Researcher: The target is a STAS/SEC14 domain-containing protein from Erythrobacter, possibly just one domain of it. The site is a mostly helical surface with both nonpolar and charged side chains, and the binder is a nanobody.

Target sequence: MNSLTTRHKVSRNVETGEVYFAISGFWKLEEMQAFLRELNEAAAPIVAQRTPIRVSGEMEGFVPQDRQTGEVIRDHLMMSRKYGLQRVAIVTAPVLVKLQYRRLSQGIEVEFFDSRNEAIAWLRRP

Starting nanobody: QVQLQESGGGLVQAGGSLTLSCAVSGLLFGINSVGWFRQAPGKEREFVAAISTSGSKTYYTDSVKGRFTISRDNAKNTVFLQMNSLKPEDTAVYYCAAGLIFIPDPRFPPYPVEYWGQGTQVTVSS

Backbone model:
């Protein structure tokens, strides 16, 4: 399987205000936009209840994205703050992806983890 | 930058129909929700209709339910407002509006609109 093939999953837990995703590969702009719409749909019940949104993203196999796709990710993150995005835990991101994501997420509380359990515990701290 | 351009306004007789279009451009189109607001002379701008990011959810203010239909064509980055059974009370400037999420809920103030169009005049004569 080509490691650049795009894959993703999205889910949520409305009770805890949490959204979960897993992504890998190198994405065309339109593919990233469709994924971000899926994230919006997953977050909608949490946005409706006016409670903080906490996100955990697994990025094993994700690679640095091109400039235009990166700009879309950044803009989505900045707008998400206005709708209650509180913090983001990123799991198993490669080093170059960590560097890109830190630049795209300035002003947002973001941490990187090697395990899902540590990420979830961190997301749930007061 | 997101840009919104309305079209389709005009003069129509009471009981008539009109279709408004909103062309959406810019890097954020694929991650936003789109809605319509209107402003009659001497009144505050009011919510009319909105469509969710995926197009799966639509929302209407009570005075237009059953008469207006909002829809989205993602391939053309265009949102439509089909207005049927028009009344003189529908006379207003109609504005296309975009944001990350529109979730009208009478228990809560609406989220701020991120982007506005220039508006298109709809005049319904008796």
């Amino acid at each position: 399987m080509n490691s650049l093939t795009t894959r993703h999953k999205v889910s949520r837990n409305v009770e805890t205000g949490e959204v979960y995703f897993a992504i890998s590969g190198f994405w065309k702009l339109e593919e990233m936009q469709a994924f971000l719409r899926e994230l919006n749909e997953a977050a909608a019940p949490i946005v409706a209840q006016r409670t903080p949104i906490r996100v955990s993203g697994e990025m094993e196999g994700f690679v640095p994205q091109d400039r235009q796709t990166g700009e879309v990710i950044r803009d989505h993150l900045m707008m998400s703050r206005k709708y209650g995005l509180q913090r983001v835990a990123i799991v198993t991101a490669p080093v170059l992806v960590k560097l890109q994501y830190r630049r795209l997420s300035q002003g947002i509380e973001v941490e990187f983890f090697d395990s899902r359990n540590e990420a979830i515990a961190w997301l749930r701290r007061p | 930058q997101v840009q919104l351009q309305e079209s389709g306004g005009g003069l129509v007789q009471a009981g008539g129909s009109l279709t408004l279009s909103c062309a959406v451009s810019g890097l954020l189109f694929g991650i936003n929700s789109v809605g319509w607001f209107r402003q009659a002379p001497g009144k505050e701008r009011e919510f009319v209709a909105a469509i969710s990011t995926s197009g799966s959810k639509t929302y209407y203010t009570d005075s237009v339910k059953g008469r207006f239909t909002i829809s989205r064509d993602n391939a053309k980055n265009t949102v439509f407002l089909q207005m049927n059974s028009l009344k003189p009370e529908d006379t207003a400037v109609y504005y296309c509006a975009a944001g990350l999420i529109f979730i009208p809920d009478p228990r809560f103030p609406p989220y701020p609109v991120e982007y506005w169009g220039q508006g298109t005049q709809v005049t319904v004569s008796s």

Modeller: Every structure and binding outcome here is computed, and none is measured. Numbering runs sequentially along each chain, not by an antibody scheme. The starting nanobody, our running best for now, has no reliable predicted position on the target.

Researcher: What does Glu114 to Val do in the binder's CDR3 loop?

Modeller: The mutant is less likely to bind, by the model, and is dropped. It trades a negative charge for a nonpolar side chain, but neither version docks convincingly, so contacts cannot explain the result.

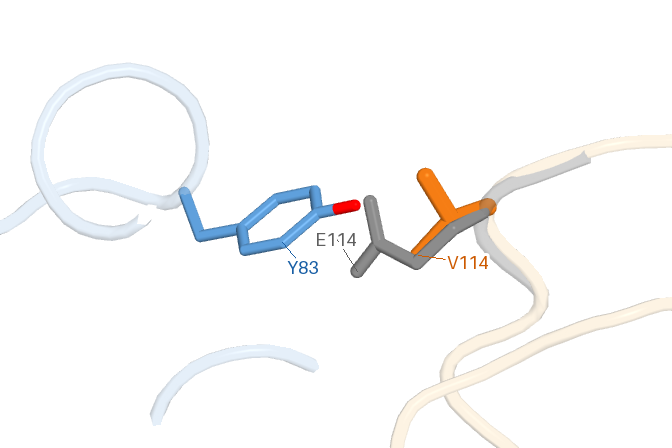
Glu114 to Val near target Tyr83, with the old binder laid onto the new pose, the old side chain gray, the new one orange and target residues blue. The close-ups each come from a single predicted structure, whose polar contacts are dashed; the text follows the consensus of the predictions, so the two can differ.

Researcher: And that replacement together with Ile31 to Val in CDR1?

Modeller: This pair is more likely to bind, by the model, and becomes the running best. A definite pose appears, with Val31 against the target's Gln33 and Leu36, and Val114 against its Met79 and Lys82. Since Val114 alone does not help, shortening residue 31 seems to matter, though it may need its partner.

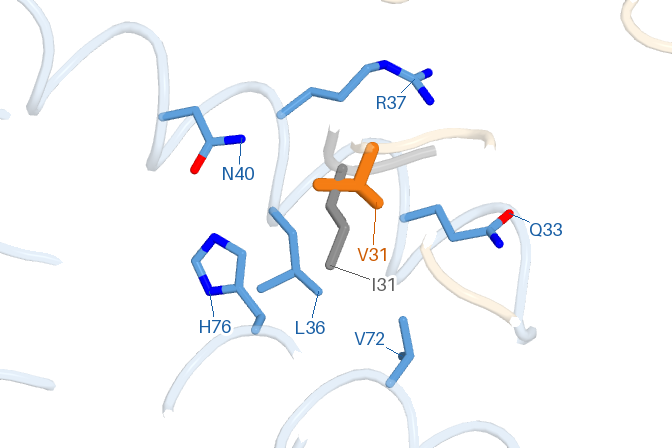
Ile31 to Val, with target Gln33, Leu36, Arg37 and Asn40.

Researcher: What about Pro110 to Ser in CDR3?

Modeller: By the model, that mutant is much less likely to bind. Pro110 has no consistent contact with the target, yet the pose becomes uncertain without it. Its rigid ring may hold the loop in shape.

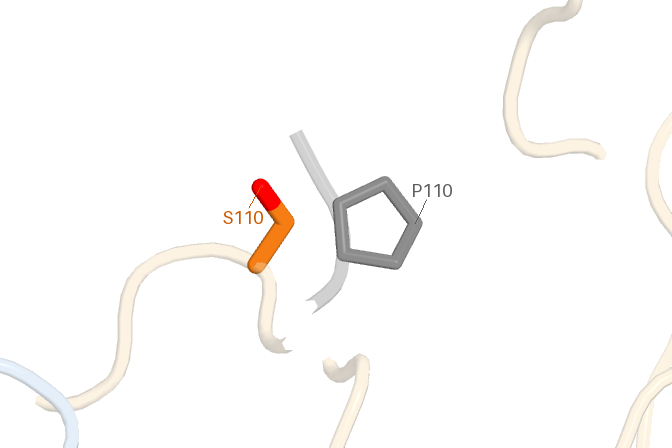
Pro110 to Ser, with no target residue close enough to draw.

Researcher: Suppose Gly30 in CDR1 and Leu100 in CDR3 both go to Phe.

Modeller: Binding becomes less likely in the model, and the docking is unreliable. In the running best, Gly30's backbone hydrogen-bonds to target Arg37. Leu100 nestles among target His76, Met79, Ser80 and Tyr83, with a backbone hydrogen bond to Tyr83. Either new ring could be too bulky.

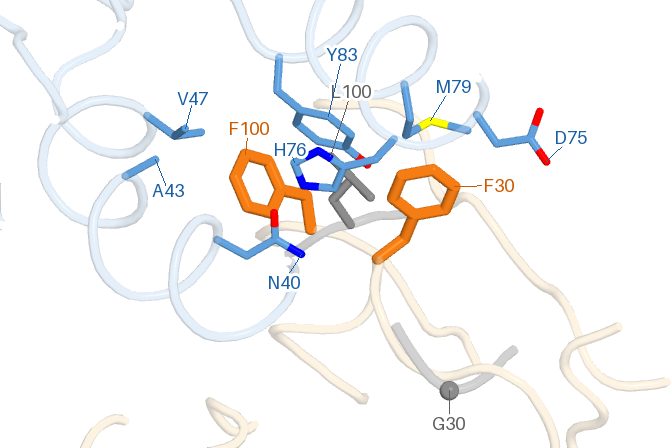
Leu100 to Phe and Gly30 to Phe, with target Asn40, His76, Met79 and Tyr83.

Researcher: How do Ile101 to Ala and Tyr111 to Trp fare in CDR3?

Modeller: The model makes this mutant far less likely to bind, with no settled pose. Ile101 lies against target Asn40 and Ala44, and Tyr111 against Val47, Arg50 and Tyr83. Alanine may leave a gap, or tryptophan may crowd its neighbours.

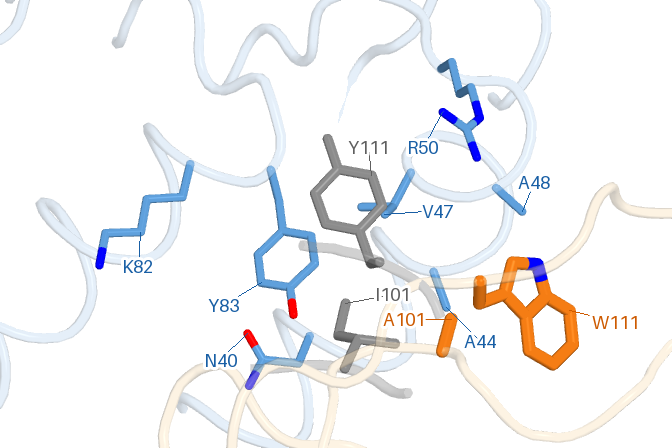
Ile101 to Ala and Tyr111 to Trp, with target Asn40, Ala44, Val47, Arg50 and Tyr83.

Researcher: And Ile101 to Gly with Pro112 to Val?

Modeller: That is also much less likely to bind, by the model, and cannot be placed reliably. Glycine removes the side chain that meets target Asn40 and Ala44. Valine replaces a proline whose backbone hydrogen-bonds to target Tyr83. Either could loosen CDR3.

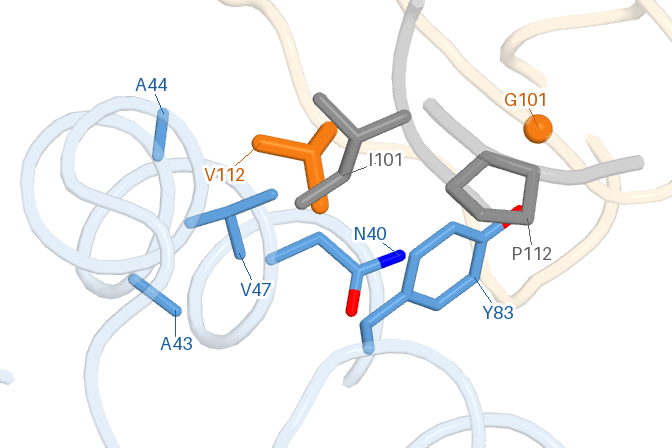
Ile101 to Gly and Pro112 to Val, with target Asn40, Ala44, Val47 and Tyr83.

Researcher: What does Leu100 to Tyr do by itself?

Modeller: It leaves the nanobody less likely to bind, by the model. Leucine's fit against target His76, Met79, Ser80 and Tyr83 gives way to an uncertain pose, suggesting that a large ring suits this spot poorly.

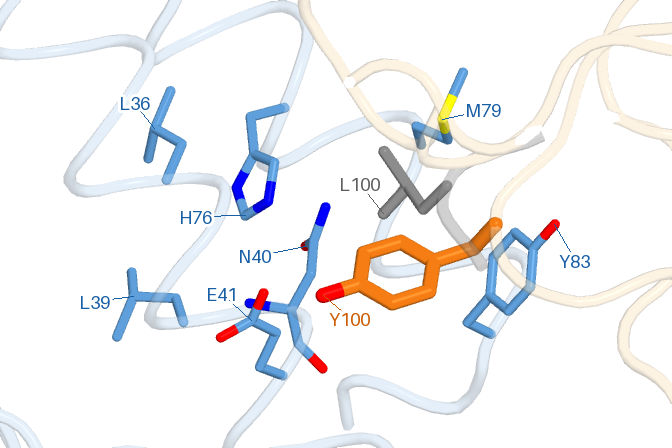
Leu100 to Tyr, laid onto the earlier design's pose, with target Asn40, His76, Met79 and Tyr83.

Researcher: What about Leu28 to Met and Gly30 to Ser in CDR1?

Modeller: This mutant is far more likely to bind, by the model, and takes over as the running best. Met28 meets the same target residues as leucine, Val72, Asp75 and His76, and Ser30 keeps the backbone bond to Arg37. Binder Pro112 gains target Lys82, while binder Phe108 leaves Arg50. Such modest shifts hardly explain the gain. Flexible methionine may fit better, or serine may steady the loop.

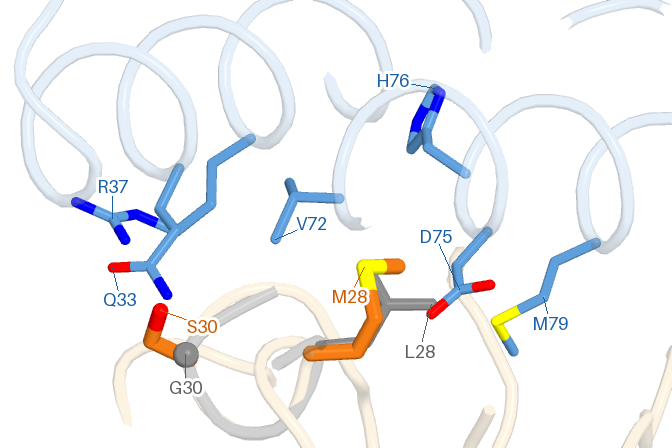
Leu28 to Met and Gly30 to Ser, with target Gln33, Arg37, Val72, Asp75 and His76.

Researcher: From there, Ser30 to Arg with Tyr111 to Glu?

Modeller: Modelled binding becomes much less likely. Arg30 keeps the backbone bond but brings a positive charge near target Arg37. Glu111 only grazes target Val47, Arg50 and Tyr83, where tyrosine rested against Arg50, so an opposite charge seems no substitute for the ring. Binder Leu100 also slips from His76 and Ser80 toward Asn40, which Ile101 loses. Either replacement could be responsible.

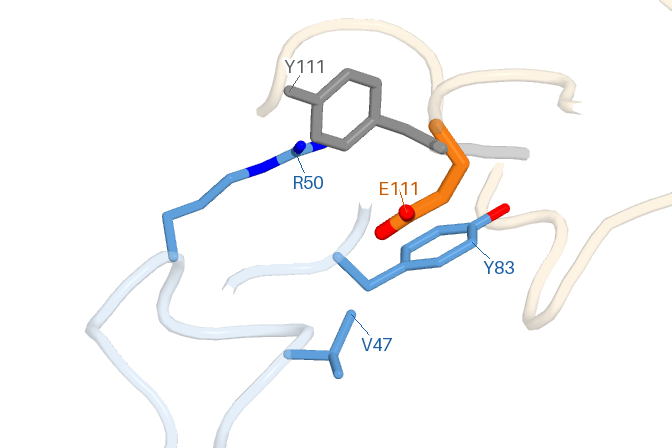
Tyr111 to Glu, with target Val47, Arg50 and Tyr83.

Researcher: And Val113 to Pro in CDR3?

Modeller: It is about as likely to bind, by the model, so the running best stands. Valine has no lasting target contact, and proline just brushes Tyr83. Neighbouring Pro112 loses its contacts with target Lys82 and Tyr83, including the hydrogen bond, at little apparent cost.

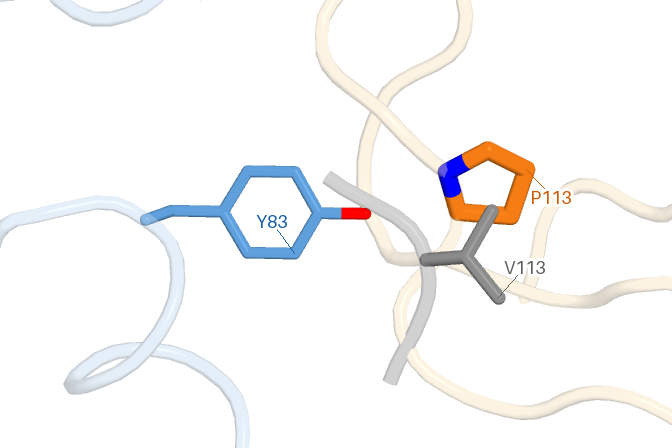
Val113 to Pro, with target Tyr83.

Researcher: How does Leu100 to Tyr fare with Met28 and Ser30 present?

Modeller: The mutant is far less likely to bind, by the model. Tyrosine reaches target Asn40 and Val47 and hydrogen-bonds to Ser80, but leaves His76. Binder Pro110 and Tyr111 gain hydrogen bonds, while Ile101 loses target Asn40, Ile103 loses Val47 and Pro112 loses Lys82. The ring may be displacing its neighbours.

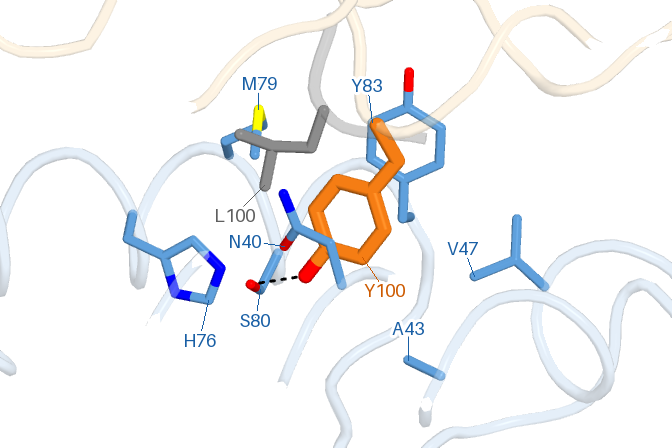
Leu100 to Tyr, with target Asn40, Val47, His76, Ser80 and Tyr83.

Researcher: What about Thr53 to Ser in CDR2?

Modeller: The model finds it more likely to bind, and it becomes the running best. Both residues lie against target Arg37, so the contacts offer no explanation. Shedding a methyl group while keeping the hydroxyl may ease the fit.

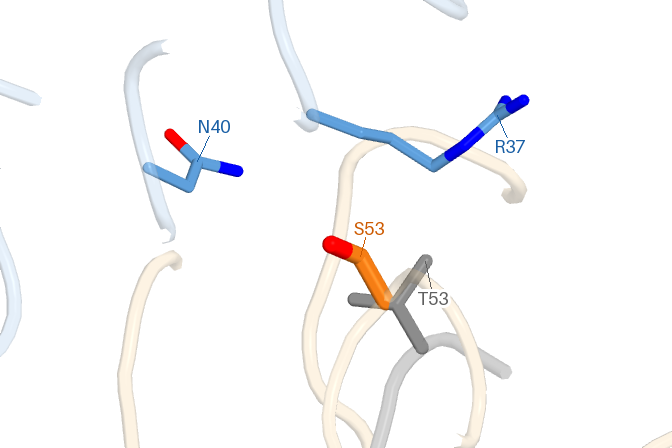
Thr53 to Ser, with target Arg37 and Asn40.

Researcher: And Leu100 to Tyr alongside Ser53?

Modeller: That is less likely to bind, by the model. Tyrosine gives up leucine's contacts with target His76 and Ser80 and reaches Val47. CDR1 gains contacts with target Val72 and Met79, but binder Ile101 again loses Asn40, consistent with crowding.

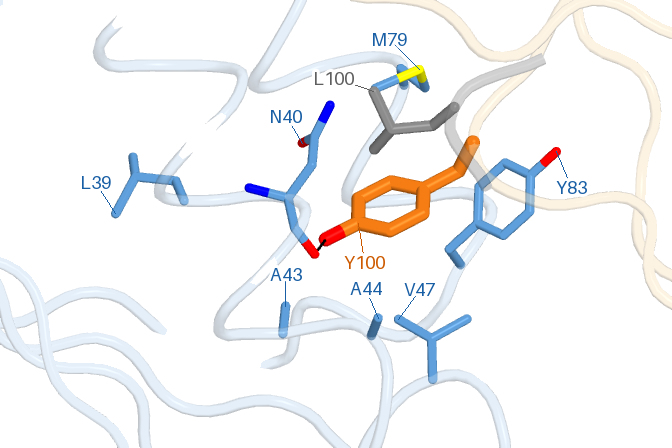
Leu100 to Tyr, with target Asn40, Val47, Met79 and Tyr83.

Researcher: What does Val31 to Leu do?

Modeller: It makes binding less likely, by the model. Leucine keeps target Gln33 and Leu36 and adds Arg37, but loses valine's backbone hydrogen bond to Asn40. Binder Met28 loses target Val72 as Leu27 gains it, Ser53 loses Arg37, and Leu100 loses Ser80. As with the original isoleucine, the extra carbon may be too much.

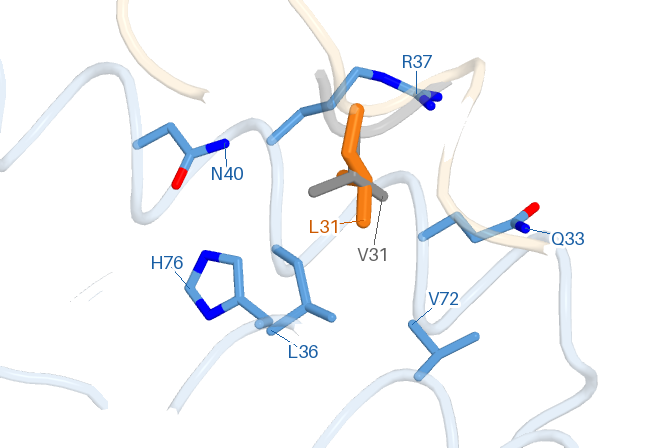
Val31 to Leu, with target Gln33, Leu36, Arg37 and Asn40.

Researcher: Suppose we take Leu100 to Ser with Tyr111 to Arg.

Modeller: By the model, this pair is much less likely to bind. Ser100 makes backbone hydrogen bonds to target Asn40 and Tyr83, but of leucine's snug contacts it keeps only Met79. Tyr111 lies against target Val47 and Arg50 and bonds to Ala48's backbone, whereas arginine puts a like charge beside Arg50. Lost packing and repulsion could both contribute.

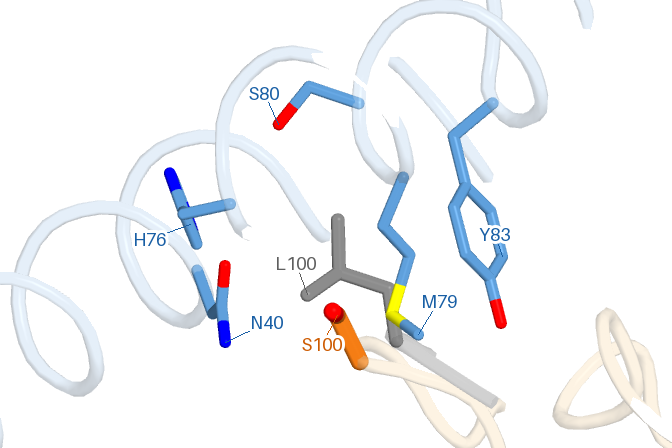
Leu100 to Ser, with target Asn40, His76, Met79, Ser80 and Tyr83.

Researcher: And Ile101 to Leu?

Modeller: This mutant is more likely to bind, by the model, and is the new running best. Leucine keeps target Asn40, Ala44 and Val47, and swaps packing against Tyr83 for a backbone hydrogen bond to it. Binder Leu27 also gains target Val72. The same nonpolar bulk, branched farther from the backbone, may sit more comfortably.

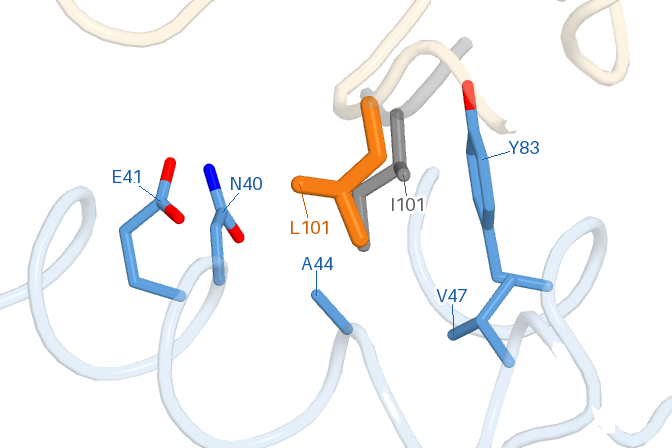
Ile101 to Leu, with target Asn40, Ala44, Val47 and Tyr83.

Researcher: What does Leu100 to Tyr do next to Leu101?

Modeller: The result is far less likely to bind, by the model. Tyrosine keeps leucine's contacts, adds target Asn40 and hydrogen-bonds to Ser80, and other binder residues gain contacts too. Yet binder Leu101 loses Asn40, and Ser30 loses hydrogen bonds to target Gln33 and Arg37. The ring's gains appear to come at the expense of the wider fit.

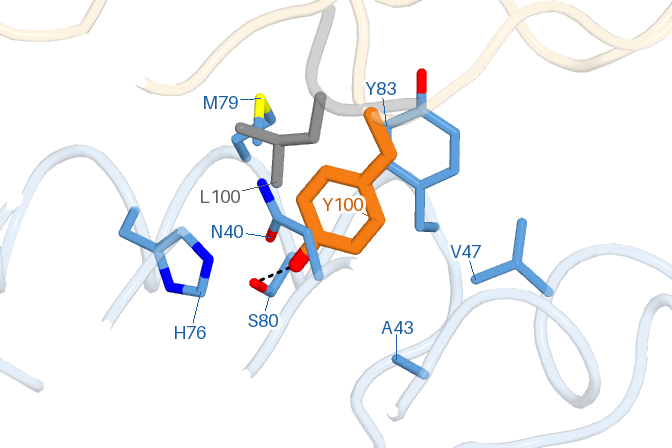
Leu100 to Tyr, with target Asn40, His76, Met79, Ser80 and Tyr83.

Researcher: What about Asn32 to Met in CDR1 with Val114 to Leu?

Modeller: Together they are more likely to bind, by the model, and are kept. Asn32 only skims target Met79, whereas Met32 settles against it, as Met28 now does. Leu114 retains target Met79 and Lys82 and adds Tyr83. Hydrogen bonds from binder Ser30 to Arg37 and Leu101 to Tyr83 are lost. Fuller nonpolar cover around Met79 plausibly outweighs that, though neither replacement can be credited alone.

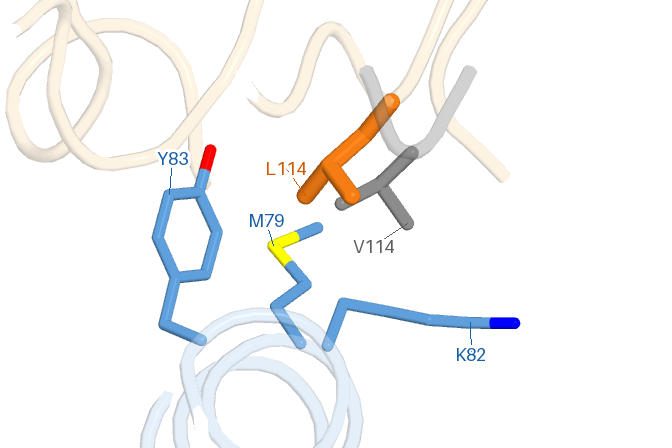
Val114 to Leu, with target Met79, Lys82 and Tyr83.

Researcher: Which design is best overall?

Modeller: That last mutant, which carries Met28, Ser30, Val31, Met32, Ser53, Leu101 and Leu114. By the model, it is far more likely to bind than the start, and its interface is confidently predicted.

Final nanobody: QVQLQESGGGLVQAGGSLTLSCAVSGLMFSVMSVGWFRQAPGKEREFVAAISSSGSKTYYTDSVKGRFTISRDNAKNTVFLQMNSLKPEDTAVYYCAAGLLFIPDPRFPPYPVLYWGQGTQVTVSS

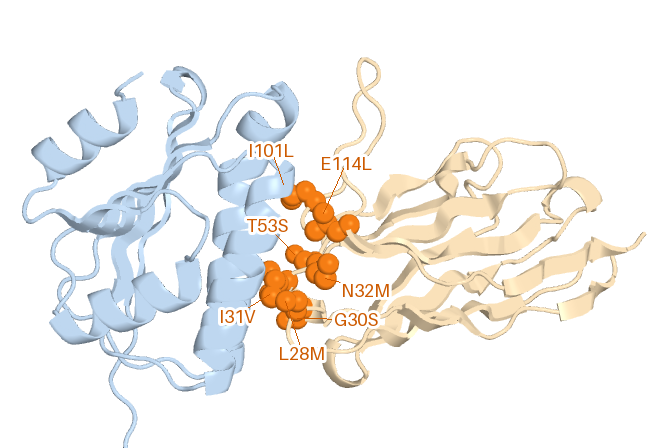
The final complex, with the target pale blue, the binder pale orange and side chains that differ from the start as orange spheres.

Researcher: So what does this target want from a binder?

Modeller: The predictions favor medium-sized nonpolar side chains around target Met79 and Tyr83. Binder Met28, Met32, Leu100, Leu114 and Tyr115 gather around Met79, while Leu100's backbone bonds to Tyr83. Binder Leu101 and Ile103 cover the stretch from target Asn40 to Ala48, and Tyr111 rests against Arg50.

Near target Gln33 and Arg37, they favor small residues, namely Ser30, Val31 and Ser53. Binder Lys57 adds a salt bridge to target Glu41, though no mutant tests it.

They disfavor tyrosine at binder position 100 in every setting tried, leucine at 31, and serine in place of Pro110. On weaker evidence from paired replacements, they also argue against bulk at 30, tiny residues at 100 or 101, and tryptophan or a charge at 111.